Interviewer: The target is an Lrp/AsnC family transcriptional regulator from Thalassovita, possibly a single domain of it.

Target sequence: MTTCVFVQIRCKPGTTYRVAEDITLREIHSELYSTSGDYDLLMKLYIPSDQDVGKFINDHLLDIPGIERSLTTLTFKAF

Starting nanobody, numbered sequentially along the chain: DVQLVESGGGLVQPGGSLRLSCAASESISGVLAMAWYRQGPGEQRELVAVILLSGRIKYADSVKGRFTISRDNAKNMVYLLMSNLRPEDTAVYYCNRLRQGPWGQGTQVTVSS

Predicted structure:
Amino acid sequence: MTTCVFVQIRCKPGTTYRVAEDITLREIHSELYSTSGDYDLLMKLYIPSDQDVGKFINDHLLDIPGIERSLTTLTFKAF
Amino acid sequence: DVQLVESGGGLVQPGGSLRLSCAASESISGVLAMAWYRQGPGEQRELVAVILLSGRIKYADSVKGRFTISRDNAKNMVYLLMSNLRPEDTAVYYCNRLRQGPWGQGTQVTVSS
Repeated sequence: MTTCVFVQIRCKPGTTYRVAEDITLREIHSELYSTSGDYDLLMKLYIPSDQDVGKFINDHLLDIPGIERSLTTLTFKAF
Repeated sequence: DVQLVESGGGLVQPGGSLRLSCAASESISGVLAMAWYRQGPGEQRELVAVILLSGRIKYADSVKGRFTISRDNAKNMVYLLMSNLRPEDTAVYYCNRLRQGPWGQGTQVTVSS
């Protein structure tokens, strides 16, 4: 069983495409978009329900060079 | 539906070379990663090579120094130049976006003496 999670990612200026490529190589996301506003990327991923979501994001995402901050949104029900 | 058509496979002697081609039905100019995979008899499909939009490339260890991936975004083509082929390279080769289906029919590469 998996939990659907969205992560908004703010990148250092000029690094957004490199960050997107590094995420893609990690093969952890189901969808990845560039976005307008305060964040530069929106990532959708599925995390096994028996795993700590915060630790998963920290371990598999936040060491990518260029990421300044992230905002994780858990989901409960898909309609 | 994105269609990916692989071609260029065939029967080749050990030490030989082949160039595989992948034609995409949609533009790949914005696709961050294109990849070649292969599946041997009774095996799971494995990643062979990845080329990123920036031109960054990664290879499976088993093919480093022998295979070269490239992409031509203007022609919607991805290529795999295989050299110094070995019997263990025998497989059906597939082109795809990284981690995505659907899969094409692939192209058979057979390396046999």

Designer: Every structure and outcome here is a computed prediction, and none is a laboratory measurement.

Interviewer: The first mutant changes the nanobody's CDR2, with Ser54 to Leu and Arg56 to Met. What happens?

Designer: It is predicted to bind far more weakly than the starting design. Ser54 hydrogen-bonds to the target's Glu21, while Arg56 forms salt bridges with Glu21 and Asp22, despite lying near the target's positive Arg18. The mutant has no reliable placement on the target, plausibly because hydrophobic side chains cannot satisfy these helix acids.

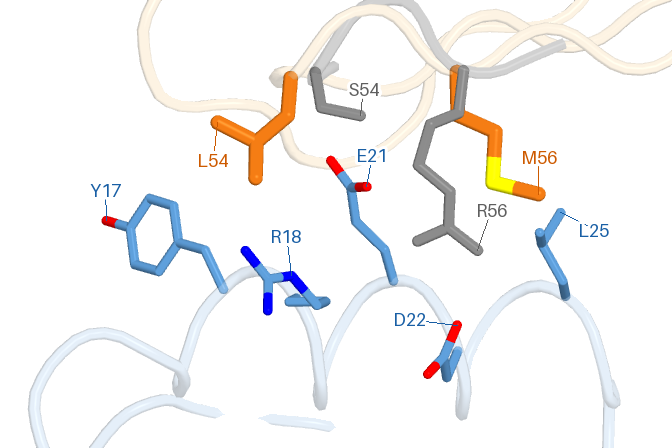
Ser54 to Leu and Arg56 to Met near the target's Arg18, Glu21 and Asp22, with old side chains gray, new ones orange and target residues blue. Each close-up shows one of several predicted models, with close polar atoms joined by dashes; a bond that most other predictions lack is treated as absent in the text.

Interviewer: What about Leu53 to Ile with Ser54 to Asn, also in CDR2?

Designer: The modelled interaction gets much weaker. Leu53 only grazes the target's Glu21, whereas Ser54 hydrogen-bonds to it. Asparagine can donate hydrogen bonds too, so polarity alone doesn't explain the result, and the mutant's position is too uncertain to single out either mutation.

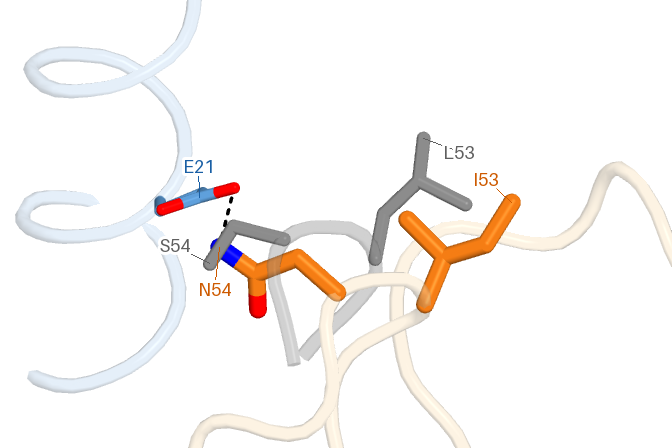
Leu53 to Ile and Ser54 to Asn beside the target's Glu21.

Interviewer: And Leu32 to Ser in CDR1, together with Ser54 to Thr?

Designer: That pair is computed to be strongly unfavorable, with no dependable binding arrangement. The nanobody's Leu32 rests against the target's Ala20, and serine offers little hydrophobic surface in its place. Threonine keeps a hydroxyl at 54, but its extra methyl could alter the approach to Glu21.

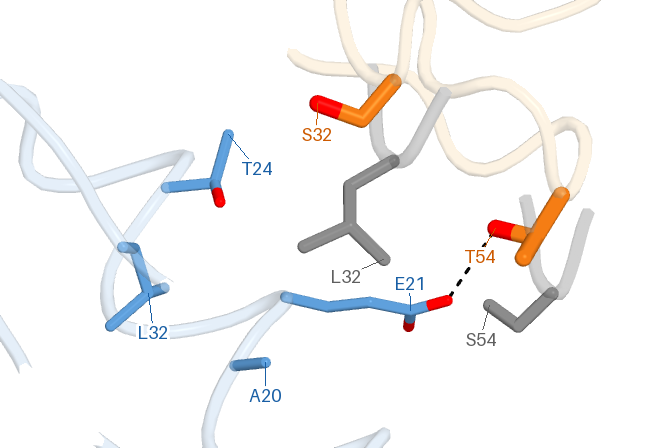
Leu32 to Ser and Ser54 to Thr near the target's Ala20, Glu21, Thr24 and its own Leu32.

Interviewer: How does Leu32 to Trp fare with Leu52 to Phe in CDR2?

Designer: This mutant is predicted to bind more tightly and becomes the running best. Where leucine reaches only the target's Ala20, Trp32 covers Tyr17, Ala20 and Glu21 and hydrogen-bonds to Thr24. Phe52 keeps the old contacts with Glu21 and Leu25 and adds Thr24. Broad rings seem to suit this helix face.

Elsewhere, the nanobody's Tyr37 gains a hydrogen bond to Glu27, Val50 meets Leu25, and Arg56 settles against Glu21. Ser54 loses its backbone hydrogen bond to Glu21 but keeps the other.

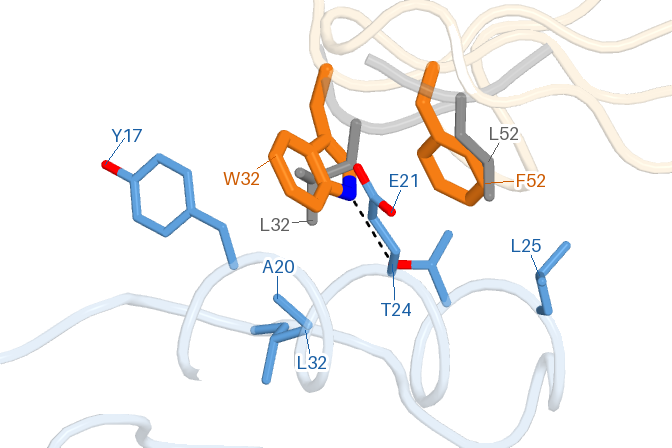
Leu32 to Trp and Leu52 to Phe with the target's Tyr17, Ala20, Glu21, Thr24 and Leu25.

Interviewer: Next come Val50 to Thr and Lys58 to Ser in CDR2, plus Gly101 to Ala in CDR3.

Designer: Together they are predicted to boost binding, and all three carry forward. Positions 50 and 58 touch the target's Leu25 before and after, and position 101 has no lasting contact either way. The contacts don't explain the gain.

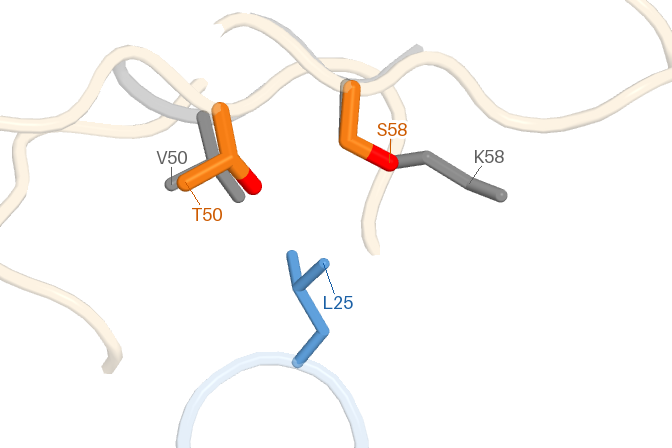
Val50 to Thr and Lys58 to Ser around the target's Leu25.

Interviewer: What do Thr50 to Ser, Phe52 to Gln and Arg56 to Tyr do?

Designer: The mutant is far inferior to the running best by the score, and cannot be placed with confidence. Thr50 and Phe52 both lie against the target's Leu25, and their replacements are less hydrophobic. Tyrosine also lacks the charge that pairs Arg56 with Glu21 and Asp22. Any of these losses could matter.

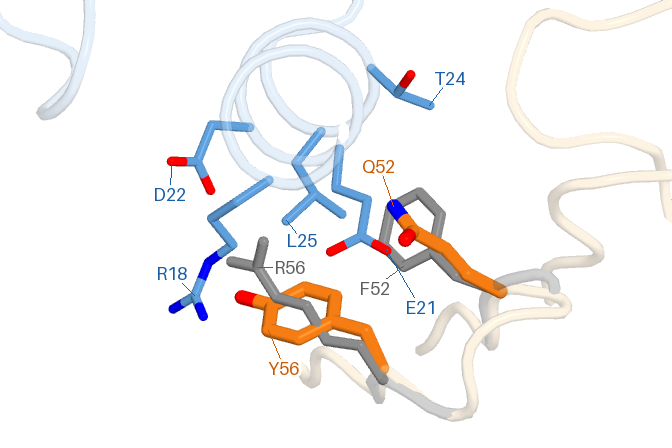
Phe52 to Gln and Arg56 to Tyr, overlaid on the earlier pose, near the target's Glu21, Asp22, Thr24 and Leu25.

Interviewer: Suppose the mutations are Thr50 to Arg and Ser58 to Arg.

Designer: Predicted binding is essentially unchanged, so the running best stays. Arg50 leaves the target's Leu25 to touch Thr24 and form a salt bridge with Glu27, in a loop. Arg58 touches Leu25 as serine does. The nanobody's Trp32 gains packing against Thr24 while Leu98 loses it. Long side chains apparently fit here, but the new salt bridge comes with no net benefit.

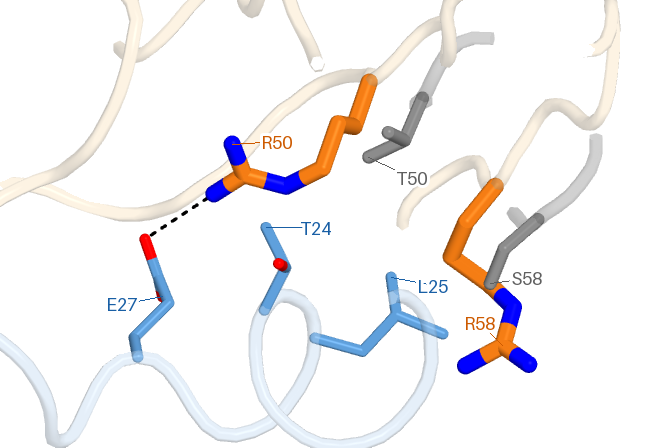
Thr50 to Arg and Ser58 to Arg with the target's Thr24, Leu25 and Glu27.

Interviewer: What about Trp32 to Leu and Phe52 to Leu, restoring the starting residues?

Designer: That is predicted to diminish binding greatly. Position 32 shrinks back to the target's Ala20 alone, and position 52 loses Thr24. Ser54 regains its backbone hydrogen bond, but Tyr37 no longer bonds to Glu27, Thr50 leaves Leu25, and Arg56 stops packing against Glu21. This supports the aromatic pair as a unit, without separating their contributions.

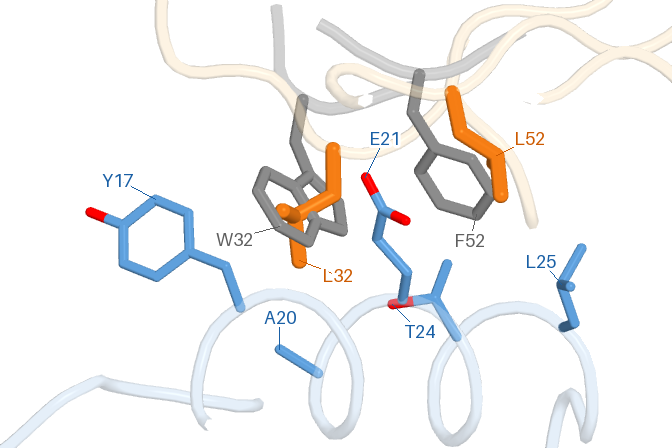
Trp32 to Leu and Phe52 to Leu near the target's Tyr17, Ala20, Glu21, Thr24 and Leu25.

Interviewer: How about Phe52 to Tyr, Ser54 to Ile and Ser58 to Leu?

Designer: The modelled interaction becomes far weaker, with no trustworthy pose. Tyrosine adds a hydroxyl to the ring lying against the target's Glu21, Thr24 and Leu25. Isoleucine removes the hydroxyl that can bond to Glu21, and leucine adds bulk beside Leu25. With all three together, this doesn't show that tyrosine itself is unsuitable.

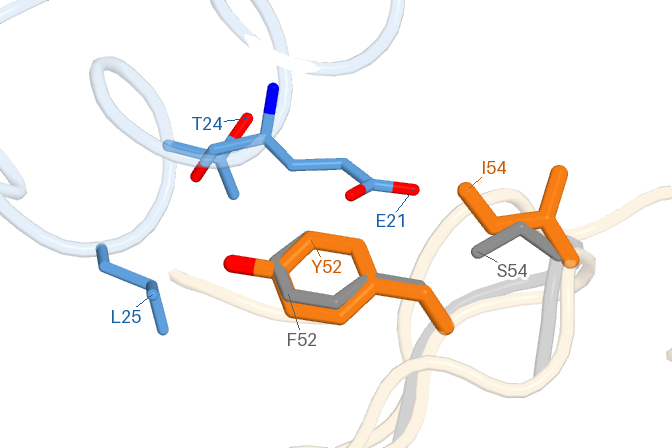
Phe52 to Tyr and Ser54 to Ile, overlaid on the earlier pose, beside the target's Glu21, Thr24 and Leu25.

Interviewer: And Phe52 to Lys and Arg56 to Gln, with Gln100 to Ser in CDR3?

Designer: They are computed to be highly unfavorable, leaving the binding mode unresolved. Lysine puts a flexible, charged chain where a ring covers the target's Thr24 and Leu25, and neutral glutamine cannot make Arg56's salt bridges. Gln100 only brushes the target's Ser30, so the CDR2 mutations seem the likelier cause.

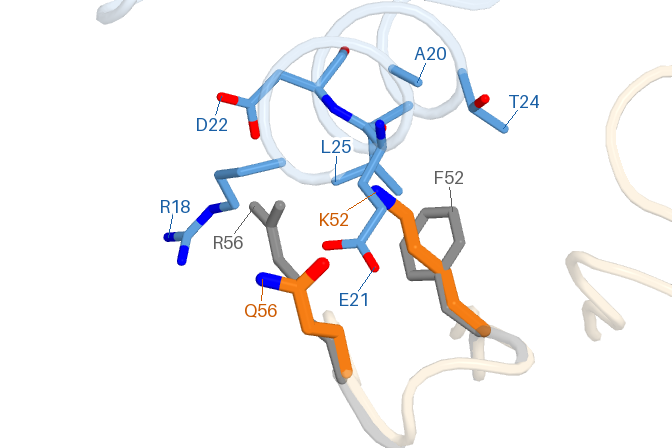
Phe52 to Lys and Arg56 to Gln, overlaid on the earlier pose, near the target's Glu21, Asp22, Thr24 and Leu25.

Interviewer: Within CDR3, what comes of Leu98 to Gly and Gln100 to Asn?

Designer: The mutant is superior by the score and takes over as the running best. Gly98 gives up leucine's contact with the target's Thr24. Asn100, however, turns a glancing approach into a hydrogen bond with the backbone of Ser30, in a target strand. The shorter amide may be better positioned, and glycine may let the loop adjust, though neither is tried alone.

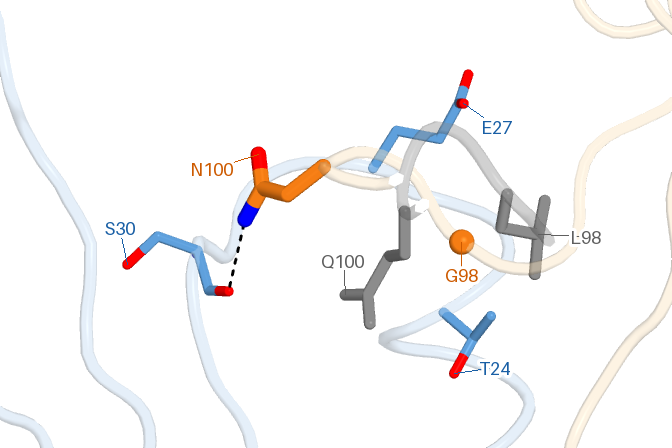
Leu98 to Gly and Gln100 to Asn with the target's Thr24, Glu27 and Ser30.

Interviewer: From there, what about Arg56 to Trp, Ser58 to Leu and, in CDR3, Arg99 to His?

Designer: Binding is predicted to be much weaker, and no convincing complex emerges. Arg56 pairs with the target's Glu21 and Asp22, Ser58 touches Leu25, and Arg99 lies against Glu27. Tryptophan is uncharged and histidine mostly so, which probably makes them poorer partners for this acidic surface.

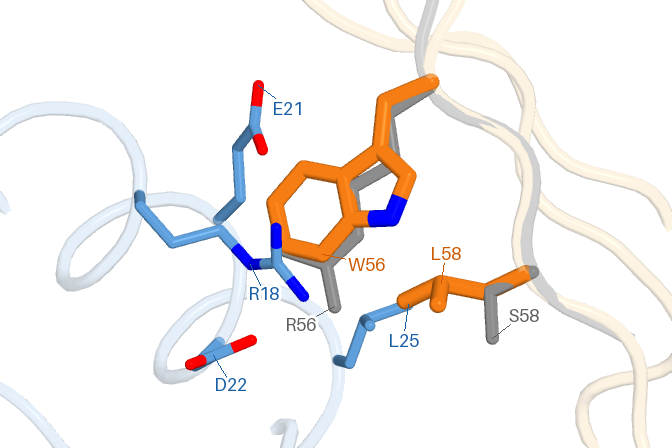
Arg56 to Trp and Ser58 to Leu, overlaid on the earlier pose, near the target's Arg18, Glu21, Asp22 and Leu25.

Interviewer: Take Trp32 to Val, Arg99 to Tyr and Asn100 to His.

Designer: These are predicted to diminish binding sharply. CDR3 does find new contacts: Tyr99 stays against the target's Glu27 and hydrogen-bonds to the backbone of Glu27 and His29. His100 trades the Ser30 backbone bond for one to His29 and touches both residues. But Val32 keeps none of tryptophan's contacts with the helix, a loss that plausibly outweighs those additions.

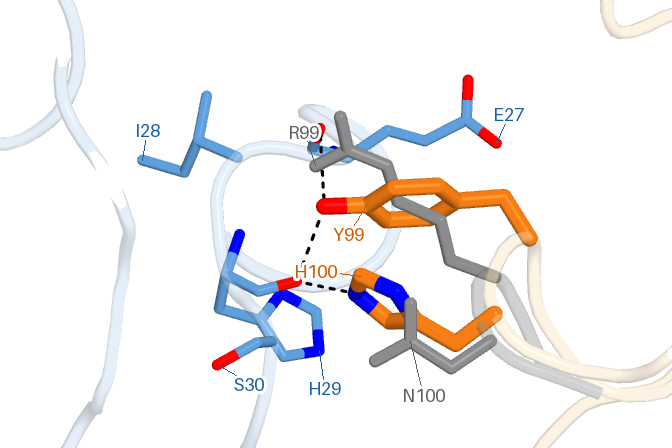
Arg99 to Tyr and Asn100 to His along the target's Glu27, Ile28, His29 and Ser30.

Interviewer: What happens with Trp32 to Asn, its neighbor Ala33 to His, and Ser54 to Asn?

Designer: The result is far inferior by the score. His33 leans on the target's Thr24, which alanine hardly reaches, and Asn54 preserves a hydrogen bond to Glu21. Asn32, though, makes no stable contact, so losing tryptophan's coverage of the helix is the likeliest explanation.

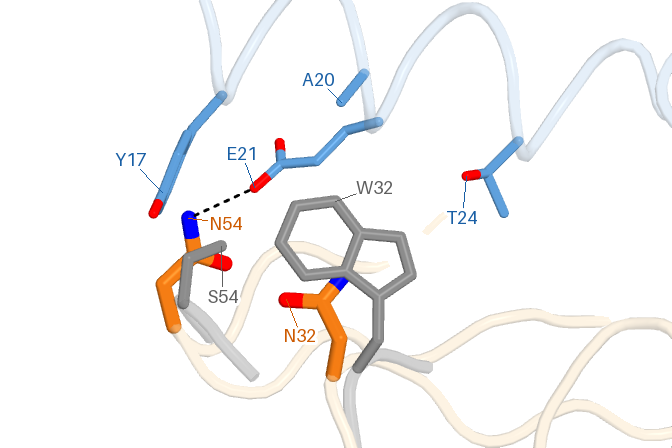
Trp32 to Asn and Ser54 to Asn near the target's Tyr17, Ala20, Glu21 and Thr24.

Interviewer: And Trp32 to Asn paired with Arg99 to Asn?

Designer: The modelled interaction weakens drastically, and the nanobody's position becomes uncertain. A small amide cannot span the target's Tyr17, Ala20 and Glu21 as tryptophan does, and at 99 it removes both length and positive charge beside Glu27.

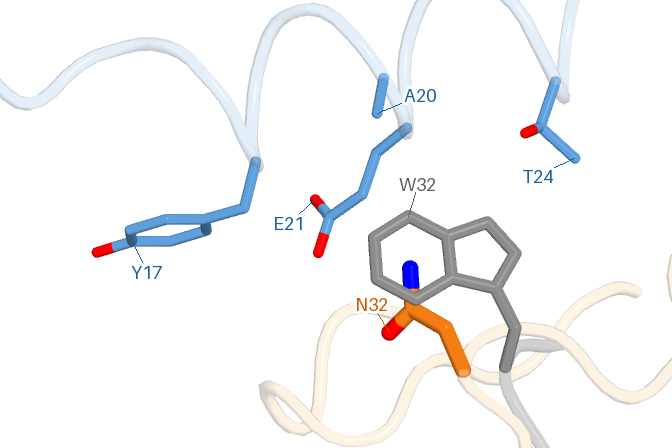
Trp32 to Asn with the target's Tyr17, Ala20, Glu21 and Thr24.

Interviewer: How do Phe52 to Gly, Ser54 to Thr and Ser58 to Thr compare?

Designer: That mutant is predicted to bind much more weakly, without a credible pose. Glycine removes the whole side chain covering the target's Glu21, Thr24 and Leu25. The threonines are milder changes beside Glu21 and Leu25, although Thr54 also appears in an earlier unfavorable mutant and may contribute.

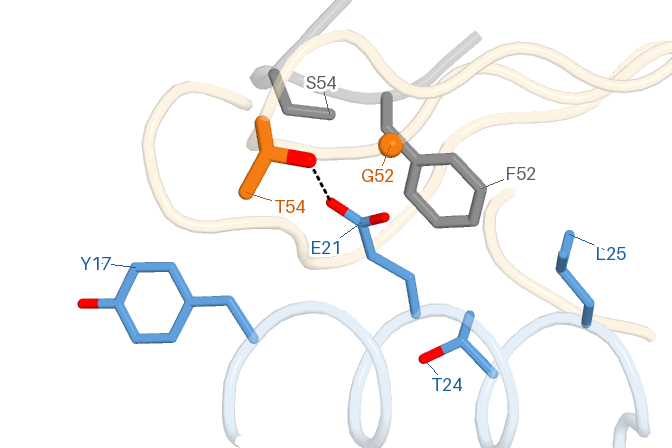
Phe52 to Gly and Ser54 to Thr near the target's Tyr17, Glu21, Thr24 and Leu25.

Interviewer: What about Trp32 to Asn with Arg56 to Ile?

Designer: The combination is computed to be very unfavorable, and its placement is unreliable. It removes both tryptophan's packing on the target helix and arginine's salt bridges to Glu21 and Asp22, and neither replacement is likely to supply an equivalent.

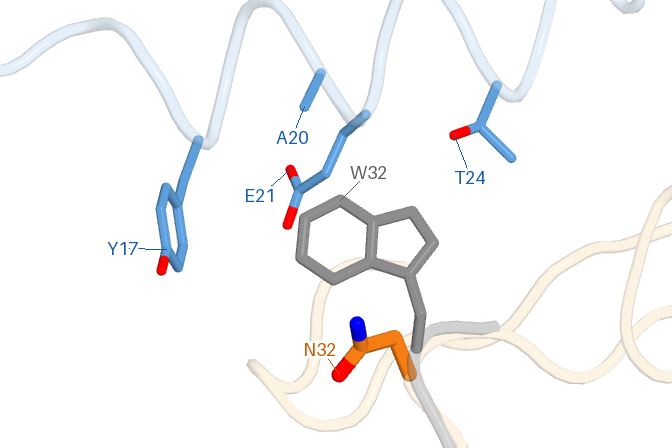
Trp32 to Asn, overlaid on the earlier pose, beside the target's Tyr17, Ala20, Glu21 and Thr24.

Interviewer: Which design comes out best overall?

Designer: The one carrying Leu32 to Trp, Val50 to Thr, Leu52 to Phe, Lys58 to Ser, Leu98 to Gly, Gln100 to Asn and Gly101 to Ala. It is predicted to bind far more tightly than the start, with a confidently modelled interface.

Final sequence: DVQLVESGGGLVQPGGSLRLSCAASESISGVWAMAWYRQGPGEQRELVATIFLSGRISYADSVKGRFTISRDNAKNMVYLLMSNLRPEDTAVYYCNRGRNAPWGQGTQVTVSS

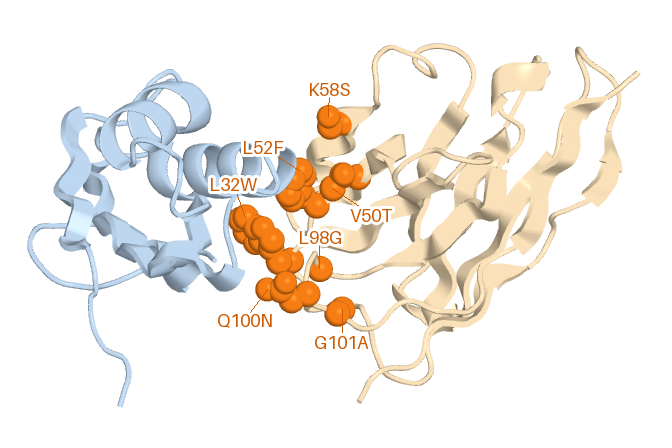
The whole final complex, with the target pale blue, the nanobody pale orange and side chains that differ from the start as orange spheres.

Interviewer: So what does this target want from a binder?

Designer: The predictions favor aromatic coverage of the target helix from Tyr17 to Leu25, supplied by the nanobody's Trp32 and Phe52. They also favor polar partners for that helix's acids: Ser54 hydrogen-bonding to Glu21, and positive Arg56 pairing with Glu21 and Asp22.

Beyond the helix, the favored design meets the target's Glu27 with Arg99 and the framework residues Tyr37 and Leu47, and bonds to the Ser30 backbone through the short amide of Asn100. Positions 50 and 58, beside Leu25, look more tolerant, accepting small hydroxyl side chains or a pair of arginines.

The predictions argue against shrinking the rings at 32 and 52, removing the charge at 56, or putting a hydrophobic side chain at 54. Those mutations always come with others, so their individual costs are inferred. Extra contacts in CDR3 are not predicted to make up for leaving the helix uncovered.